The target was the septal ring lytic transglycosylase RlpA family protein from Paenimyroides ceti, possibly a single domain of it.

Target sequence: MNLRYNPILLILISFIFIGCKSTQNKSKTSFKSEVFACYYHDKFNGRKTASGAKFSNHKLTAAHKTLAFGTKLRVTNVVNNKSVDVIVNDRGPFSKGLELDLSKKAFMKITDDKKHGRLKVTIEKLN

Starting nanobody (VHH), numbered sequentially along the chain: DVQLQASGGGSVQAGGSLRLSCVASQNIVGLYFMGWYRQVPGSQRERVALIAGIREKYAGSVEGRFTISRDNAKNSIYLQMNNLKPEDSAVYYCRAQLTDSYWGQGTQVTVSS

Computed backbone of the complex, before any changes:
Amino acid sequence: MNLRYNPILLILISFIFIGCKSTQNKSKTSFKSEVFACYYHDKFNGRKTASGAKFSNHKLTAAHKTLAFGTKLRVTNVVNNKSVDVIVNDRGPFSKGLELDLSKKAFMKITDDKKHGRLKVTIEKLN
Amino acid sequence: DVQLQASGGGSVQAGGSLRLSCVASQNIVGLYFMGWYRQVPGSQRERVALIAGIREKYAGSVEGRFTISRDNAKNSIYLQMNNLKPEDSAVYYCRAQLTDSYWGQGTQVTVSS
Repeated sequence: MNLRYNPILLILISFIFIGCKSTQNKSKTSFKSEVFACYYHDKFNGRKTASGAKFSNHKLTAAHKTLAFGTKLRVTNVVNNKSVDVIVNDRGPFSKGLELDLSKKAFMKITDDKKHGRLKVTIEKLN
Repeated sequence: DVQLQASGGGSVQAGGSLRLSCVASQNIVGLYFMGWYRQVPGSQRERVALIAGIREKYAGSVEGRFTISRDNAKNSIYLQMNNLKPEDSAVYYCRAQLTDSYWGQGTQVTVSS
């Protein structure tokens, strides 16, 4: 019966593994959790954003209500855990129920169903 | 501090047109939610039109008749008001909003039957 040999080492290894498994790295850059994102209609392609940039649904960009232009965000769909990185270059959306408008490319990279008009997401600031 | 100066109000007959202007003292009209609001005596200010980035939004009562626009080079927003009705008579205010909110002085619009 050698169960008593190195009990401190076994406990430490067990706590380390359990801690690593159960501890999610809570990003200090997490900005918002469980908020909603929509995407731009293609009719907006070529129009000038609030930042002065030319909008394209083929680039990875977002509109946000207050974040500085040039802010880099990681947007994660909470249903499938897919992520996309976008740069804020526009102001909006108007609706209180929406936190972001994504370019169509960004939205389609993380959607769990192409028929969805909006996604529940978590947003992290990267810079 | 941001200062907003609204102008272009006046008196017109029903069916007429007016164009309102709002000039900001700082280069902010591309960065802020910009808008037009109106107020009749005894009522709360009501939202008429908003512009933020690429998007515009209108009150249902003015949609199709009013157009908001932005000129970043002139640091200005505008409200083109067509087919005016007596119900459009009010003091019109421009607003700039981000985390703070700034209001212009009002400009009177009076539409007679």

All structures and binding effects described here were computed, not measured.

## Round 1

The G53→R/L98→F variant was predicted to bind far less tightly than its parent, the starting design. No reliable pose emerged. In the parent, G53 in CDR2 grazed the target's A50, D90 and R91, and L98 in CDR3 rested on target T66. Arginine may have been too bulky for the glycine site, though either mutation could have been responsible.

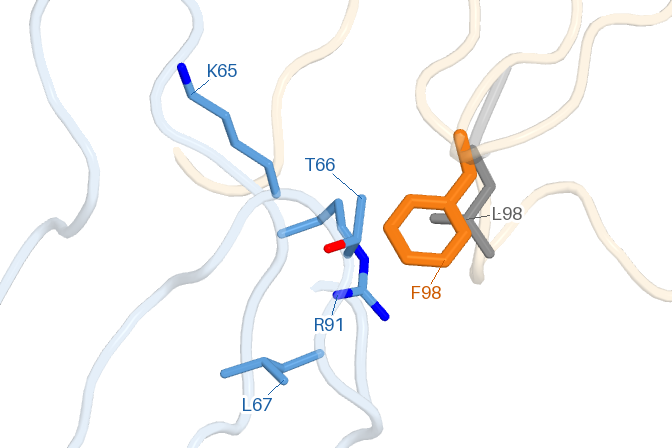
L98→F overlaid on the parent's pose near target K65, T66, L67 and R91, with the old side chain gray, the new one orange and target residues blue. In every panel, a dashed line is a polar contact in that particular model; the text follows the consensus of the predictions, so the two can differ.

## Round 2

L31→A/D100→G yielded a tighter predicted binder and became the parent. In CDR1, A31 kept the leucine's packing against target F69 and its backbone hydrogen bond to target R91, so a large side chain seemed unnecessary. Binder position 100 in CDR3 made no lasting contact before or after. The contacts did not explain the gain.

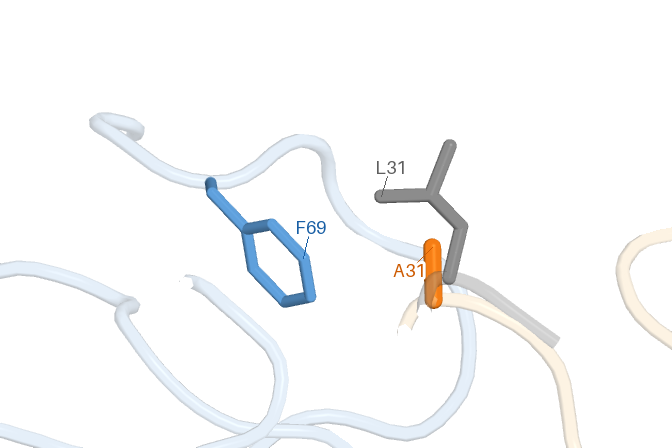
L31→A beside target F69.

## Round 3

With G53→L, predicted affinity was far lower than the parent's, and no convincing complex formed. Glycine has no side chain, so its light touch on target A50, D90 and R91 probably reflected a close approach with no room for leucine. The loop may also have needed glycine's backbone freedom.

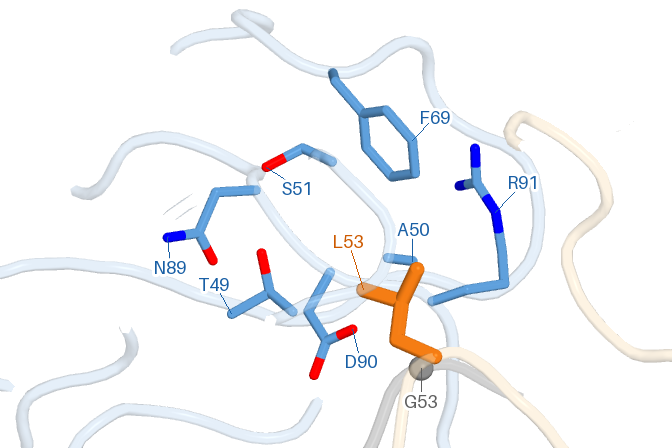
G53→L overlaid on the parent's pose near target A50, D90 and R91.

## Round 4

The F33→Y/G53→V variant was expected to bind far more weakly and lacked a dependable pose. The parent's F33 in CDR1 lay against target K65, R91, G92, P93 and F94. Tyrosine added a hydroxyl there, but crowding by valine at binder position 53 could have accounted for the loss by itself.

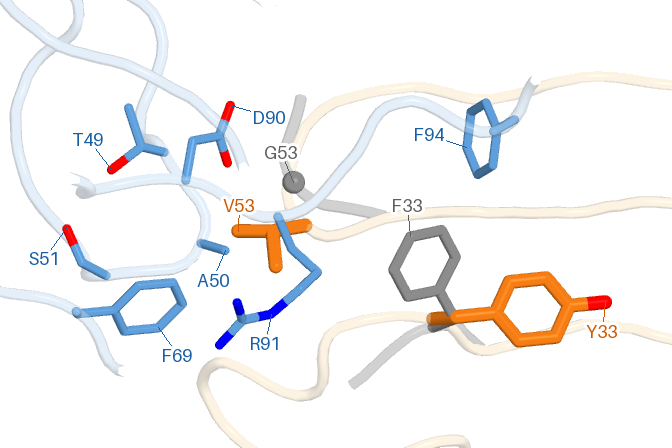
F33→Y/G53→V overlaid on the parent's pose near target A50, D90, R91 and F94.

## Round 5

G53→E gave a far looser predicted binder, with no trustworthy pose. Glutamate might have paired with target R91, but target D90 was also close. Since acidic and hydrophobic replacements had each fared badly alone, having a side chain at all seemed the likelier problem.

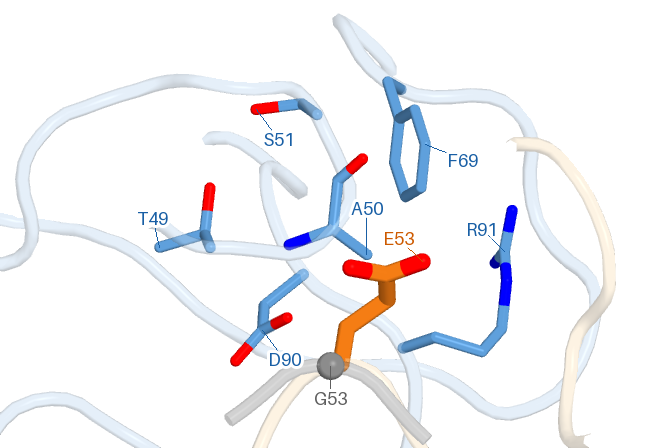
G53→E overlaid on the parent's pose near target A50, D90 and R91.

## Round 6

Computed affinity fell steeply with Y32→W/L50→P, and the binder could not be placed reliably. Its Y32 in CDR1 had made no stable contact, whereas L50 in CDR2 had leaned on target F94. Proline lacks a backbone NH and may have distorted the strand there, although tryptophan's effect was not separated.

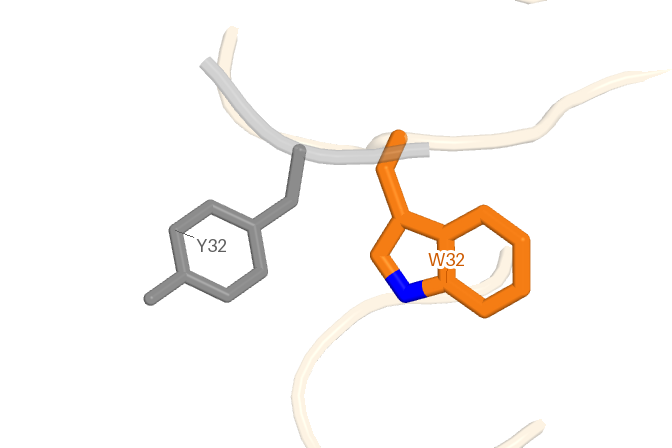
Y32→W, with no target residue near enough to be drawn.

## Round 7

The A31→R/F33→M variant was predicted to bind less tightly than the parent. Its R31 kept the backbone hydrogen bond to target R91 but left target F69. M33 still reached target K65 and F94 but lost R91, G92 and P93, suggesting that a flexible chain covered this patch less well than a ring. Elsewhere, binder R55 gained packing against target D101, and binder L98 lost a contact it had made with target R91.

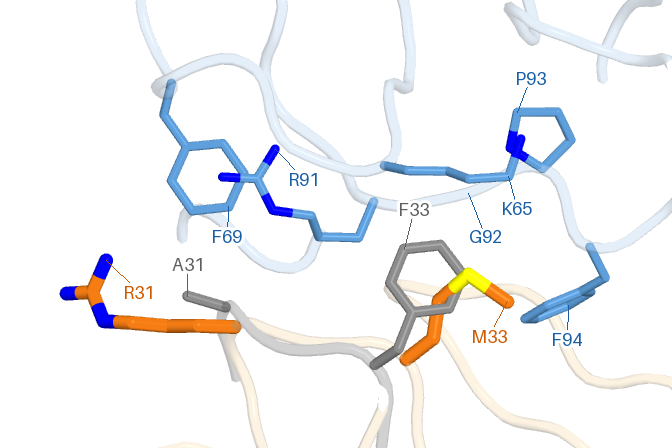
A31→R/F33→M among target K65, F69, R91, G92, P93 and F94.

## Round 8

F33→I alone produced a looser predicted binder. Like methionine, isoleucine held on to target K65 and F94 while giving up R91, G92 and P93. Binder R55 also lost contact with target F44. Hydrophobicity was apparently not enough without phenylalanine's broad, flat face.

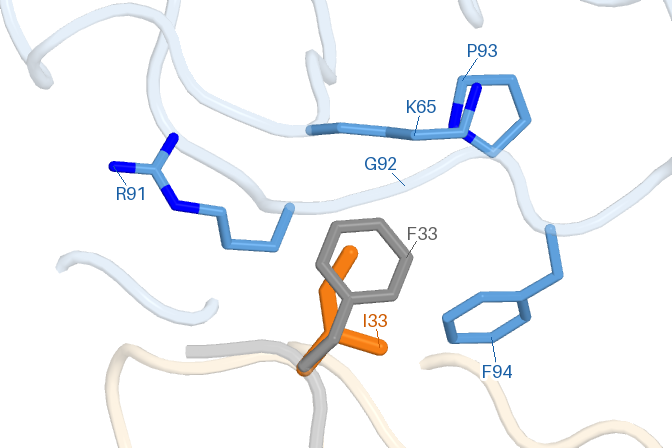
F33→I beside target K65, R91, G92, P93 and F94.

## Round 9

For I54→L/L98→Y, predicted affinity was far higher, and the variant became the parent. In CDR2, L54 kept isoleucine's contacts with target Y40, F44, R47 and F55, and added packing on T49 and a backbone hydrogen bond to D90. Leucine branches farther from the backbone, which may have let it sit better in this largely aromatic pocket. Binder Y98 made no lasting contact where leucine had touched target R91.

The surrounding interface shifted too. Binder V29 met target F69, binder Y32 met target T66, and framework N72 hydrogen-bonded to the backbone of target A50. Binder A31 lost both its contacts, and binder F33 left target K65. Neither mutation was tested alone, so the credit could not be divided.

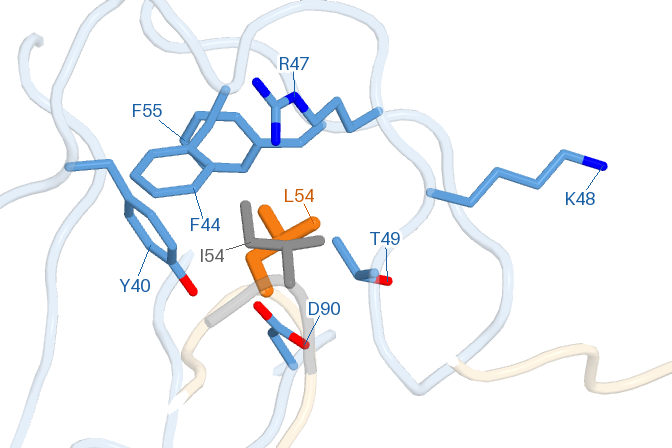
I54→L among target Y40, F44, R47, T49, F55 and D90.

## Round 10

The Y32→F/F33→I variant was modelled as binding far less tightly, without a credible pose. In the new parent, Y32 rested on target T66, while F33 only brushed target F94. Losing a hydroxyl and the neighboring ring may have unsettled CDR1, but these modest contacts did not explain so large a drop.

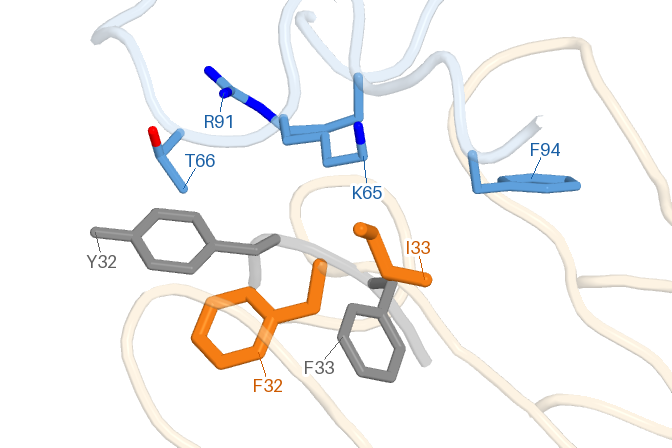
Y32→F/F33→I near target K65, T66, R91 and F94.

## Round 11

Y32→P/G53→K led to a far weaker predicted binder that found no settled pose. Proline removed the ring that had rested on target T66 and constrained the CDR1 backbone. Lysine put a long side chain beside target A50, D90 and R91, which, judging by earlier rounds, was probably damaging enough.

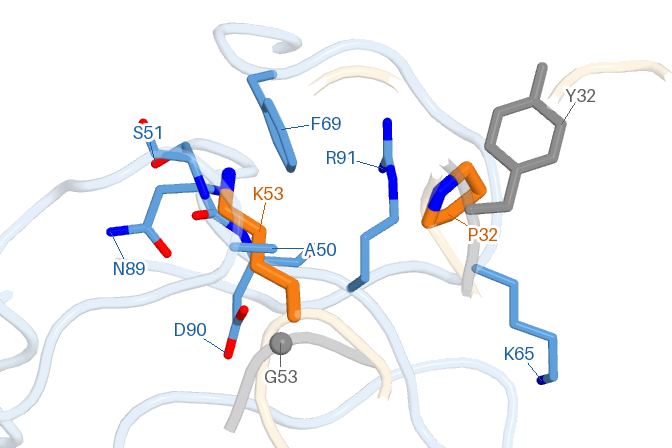
Y32→P/G53→K overlaid on the parent's pose near target A50, K65, D90 and R91.

## Round 12

Expected affinity was far lower with Y32→A/L50→P, and the placement was uncertain. Alanine removed the ring next to target T66, and proline replaced the leucine against target F94. Proline was a suspect shared with round 6, but binder Y32 had changed both times.

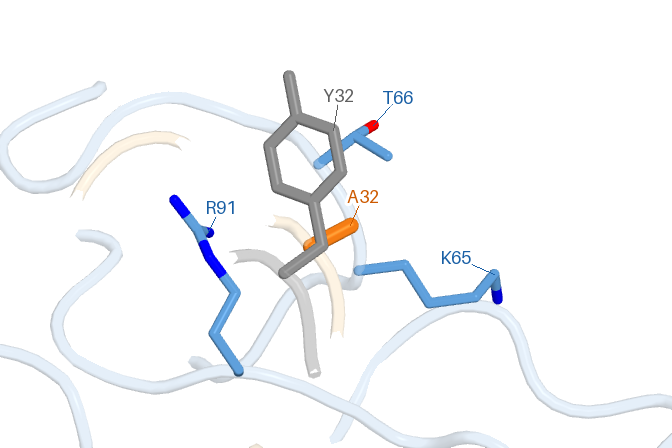
Y32→A near target K65, T66 and R91.

## Round 13

The A52→D/E56→Q variant was predicted to bind far more weakly, and no reliable complex emerged. In the parent's CDR2, A52 nestled against target R91 and F94, and E56 skimmed F94. Burying aspartate's charge beside an aromatic ring could have been costly, though the loss of glutamate's charge may also have mattered.

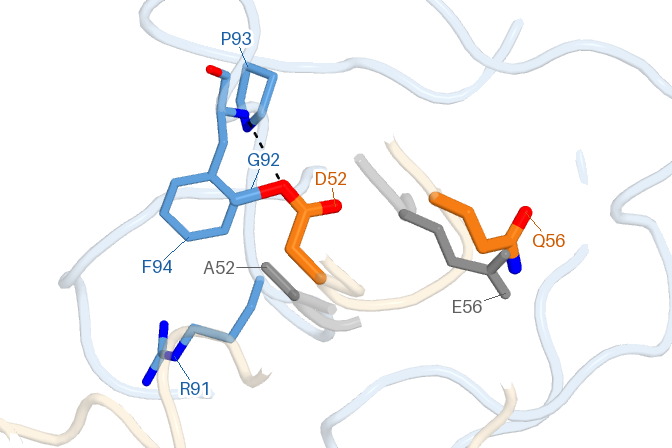
A52→D/E56→Q near target R91, G92, P93 and F94.

## Round 14

L50→F made for a far looser predicted binder with no dependable pose. Phenylalanine could in principle have stacked on target F94, which the leucine had touched. The result suggested instead a snug site that suited leucine's shape better than a larger, rigid ring.

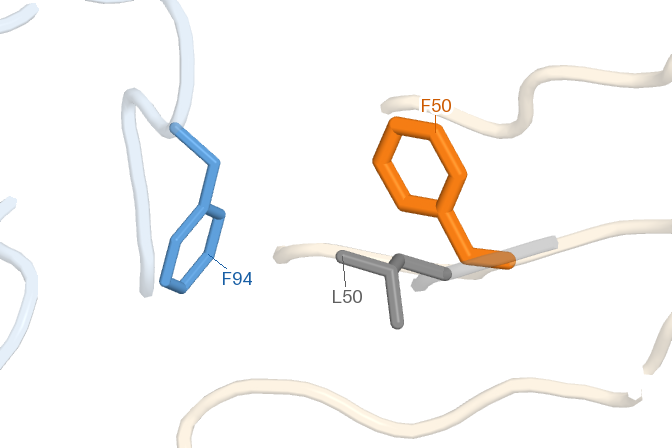
L50→F beside target F94.

## Round 15

With R55→S, predicted affinity was higher, and this variant became the parent. In CDR2, serine kept the contact with target F94 but gave up arginine's salt bridge to target D101. New packing appeared between binder Y32 and target R91, binder F33 and target F94, and binder L54 and target K48. The smaller residue may have let the loops settle closer, outweighing the lost charge pair.

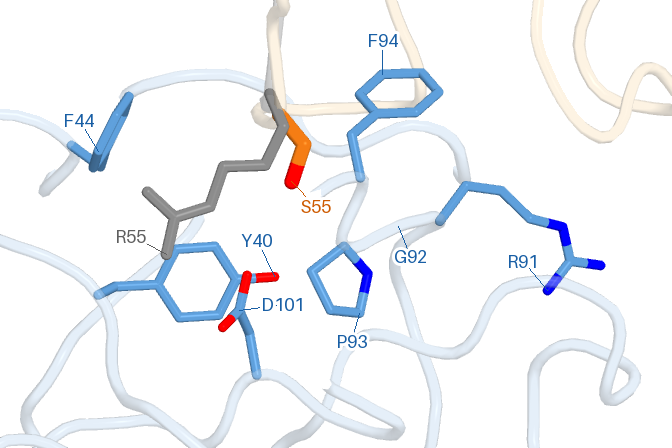
R55→S near target F44, P93, F94 and D101.

## Round 16

The F33→E/E56→T variant was expected to bind far less tightly and had no convincing pose. Two contacts were at stake: the parent's F33 lay against target F94, and its E56 now formed a salt bridge with target R47. Placing a charge against the ring or removing the charge pair could each have hurt.

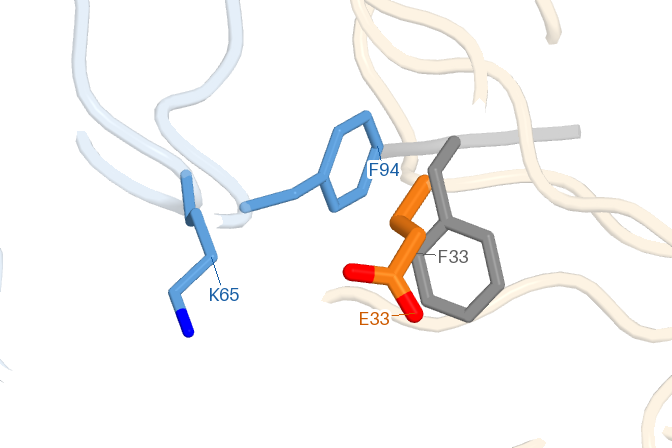
F33→E near target K65 and F94.

## Round 17

L50→F/S55→N yielded a far weaker predicted binder that could not be placed with confidence. Both parent residues had touched target F94, and both replacements were larger. Because L50→F alone had already caused a large drop, this round said little about asparagine.

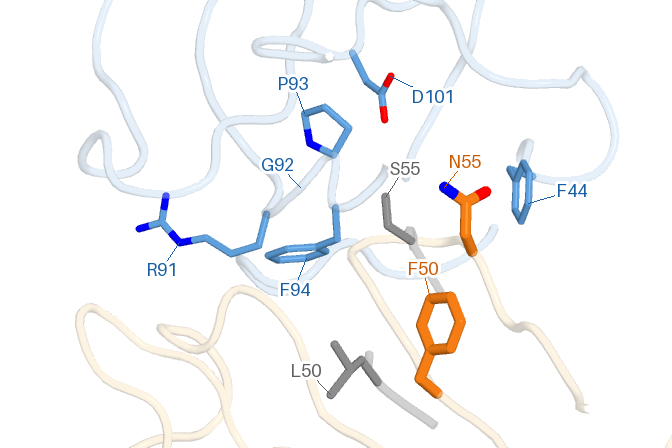
L50→F/S55→N near target F44, R91, F94 and D101.

## Round 18

Computed affinity for A52→V/S55→D was far lower, although a pose was retained. Binder V52 touched target R91 and F94 as alanine had, while binder D55 lost serine's contact with F94. Aspartate may have been repelled by target D101, or valine may have crowded its site.

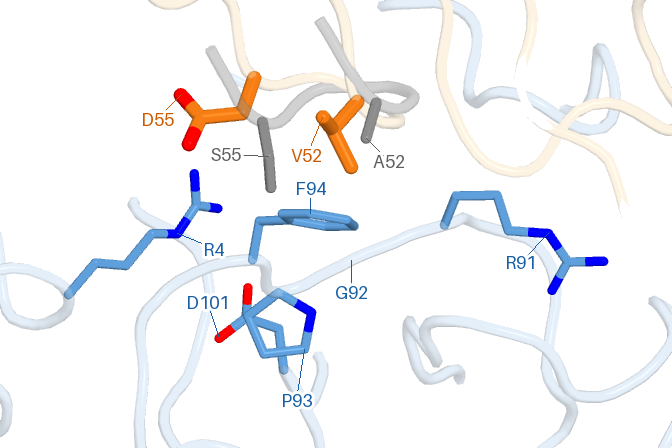
A52→V/S55→D near target R91, P93, F94 and D101.

## Round 19

The E56→W variant was predicted to bind far less tightly, with no reliable pose. Tryptophan could not reproduce the salt bridge to target R47, and its bulk may have disturbed CDR2 as well.

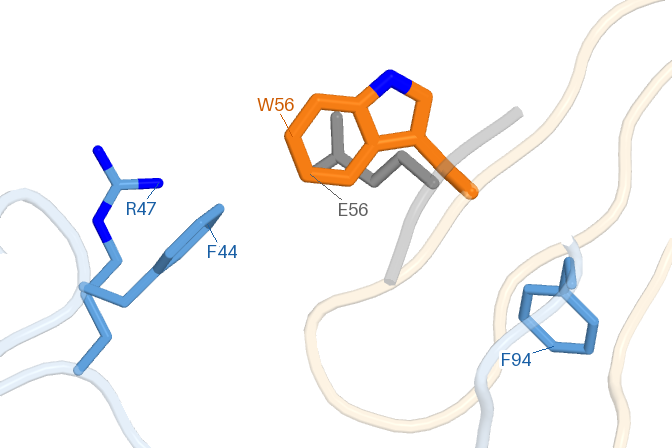
E56→W near target F44, R47 and F94.

## The best design and what the target wants

The best design came from round 15 and carried L31→A/I54→L/R55→S/L98→Y/D100→G. It was predicted to bind far more tightly than the starting nanobody, through a confidently modelled interface.

Final sequence: DVQLQASGGGSVQAGGSLRLSCVASQNIVGAYFMGWYRQVPGSQRERVALIAGLSEKYAGSVEGRFTISRDNAKNSIYLQMNNLKPEDSAVYYCRAQYTGSYWGQGTQVTVSS

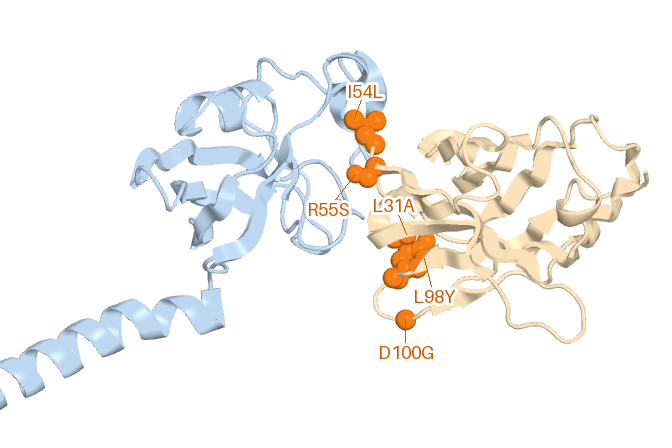
The final complex, with the target pale blue, the binder pale orange and side chains that differ from the start as orange spheres.

The predictions favored an interface carried mainly by CDR2. Binder L54 supplied a hydrophobic anchor among target Y40, F44, R47, K48, T49 and F55, with a backbone hydrogen bond to D90. Binder F33, L50, A52, S55 and K57 surrounded target F94. Around that ring, the favored side chains were phenylalanine at 33, leucine at 50, probably a small uncharged one at 52, and serine over arginine at 55. Binder position 53 appeared to need glycine, and position 56 an acidic partner for target R47.

Further support came from binder V29 on target F69 and binder Y32 on target T66 and R91. Framework R70 and N72 hydrogen-bonded to the backbones of target T49 and A50, respectively. CDR3 made no steady contact.

The predictions argued against adding a side chain at binder position 53, losing the ring at 33, or putting a large aromatic at 50 or 56. Proline at 32 or 50 and acidic residues at 33, 52 or 55 also looked unfavorable, though these were only tested alongside other mutations.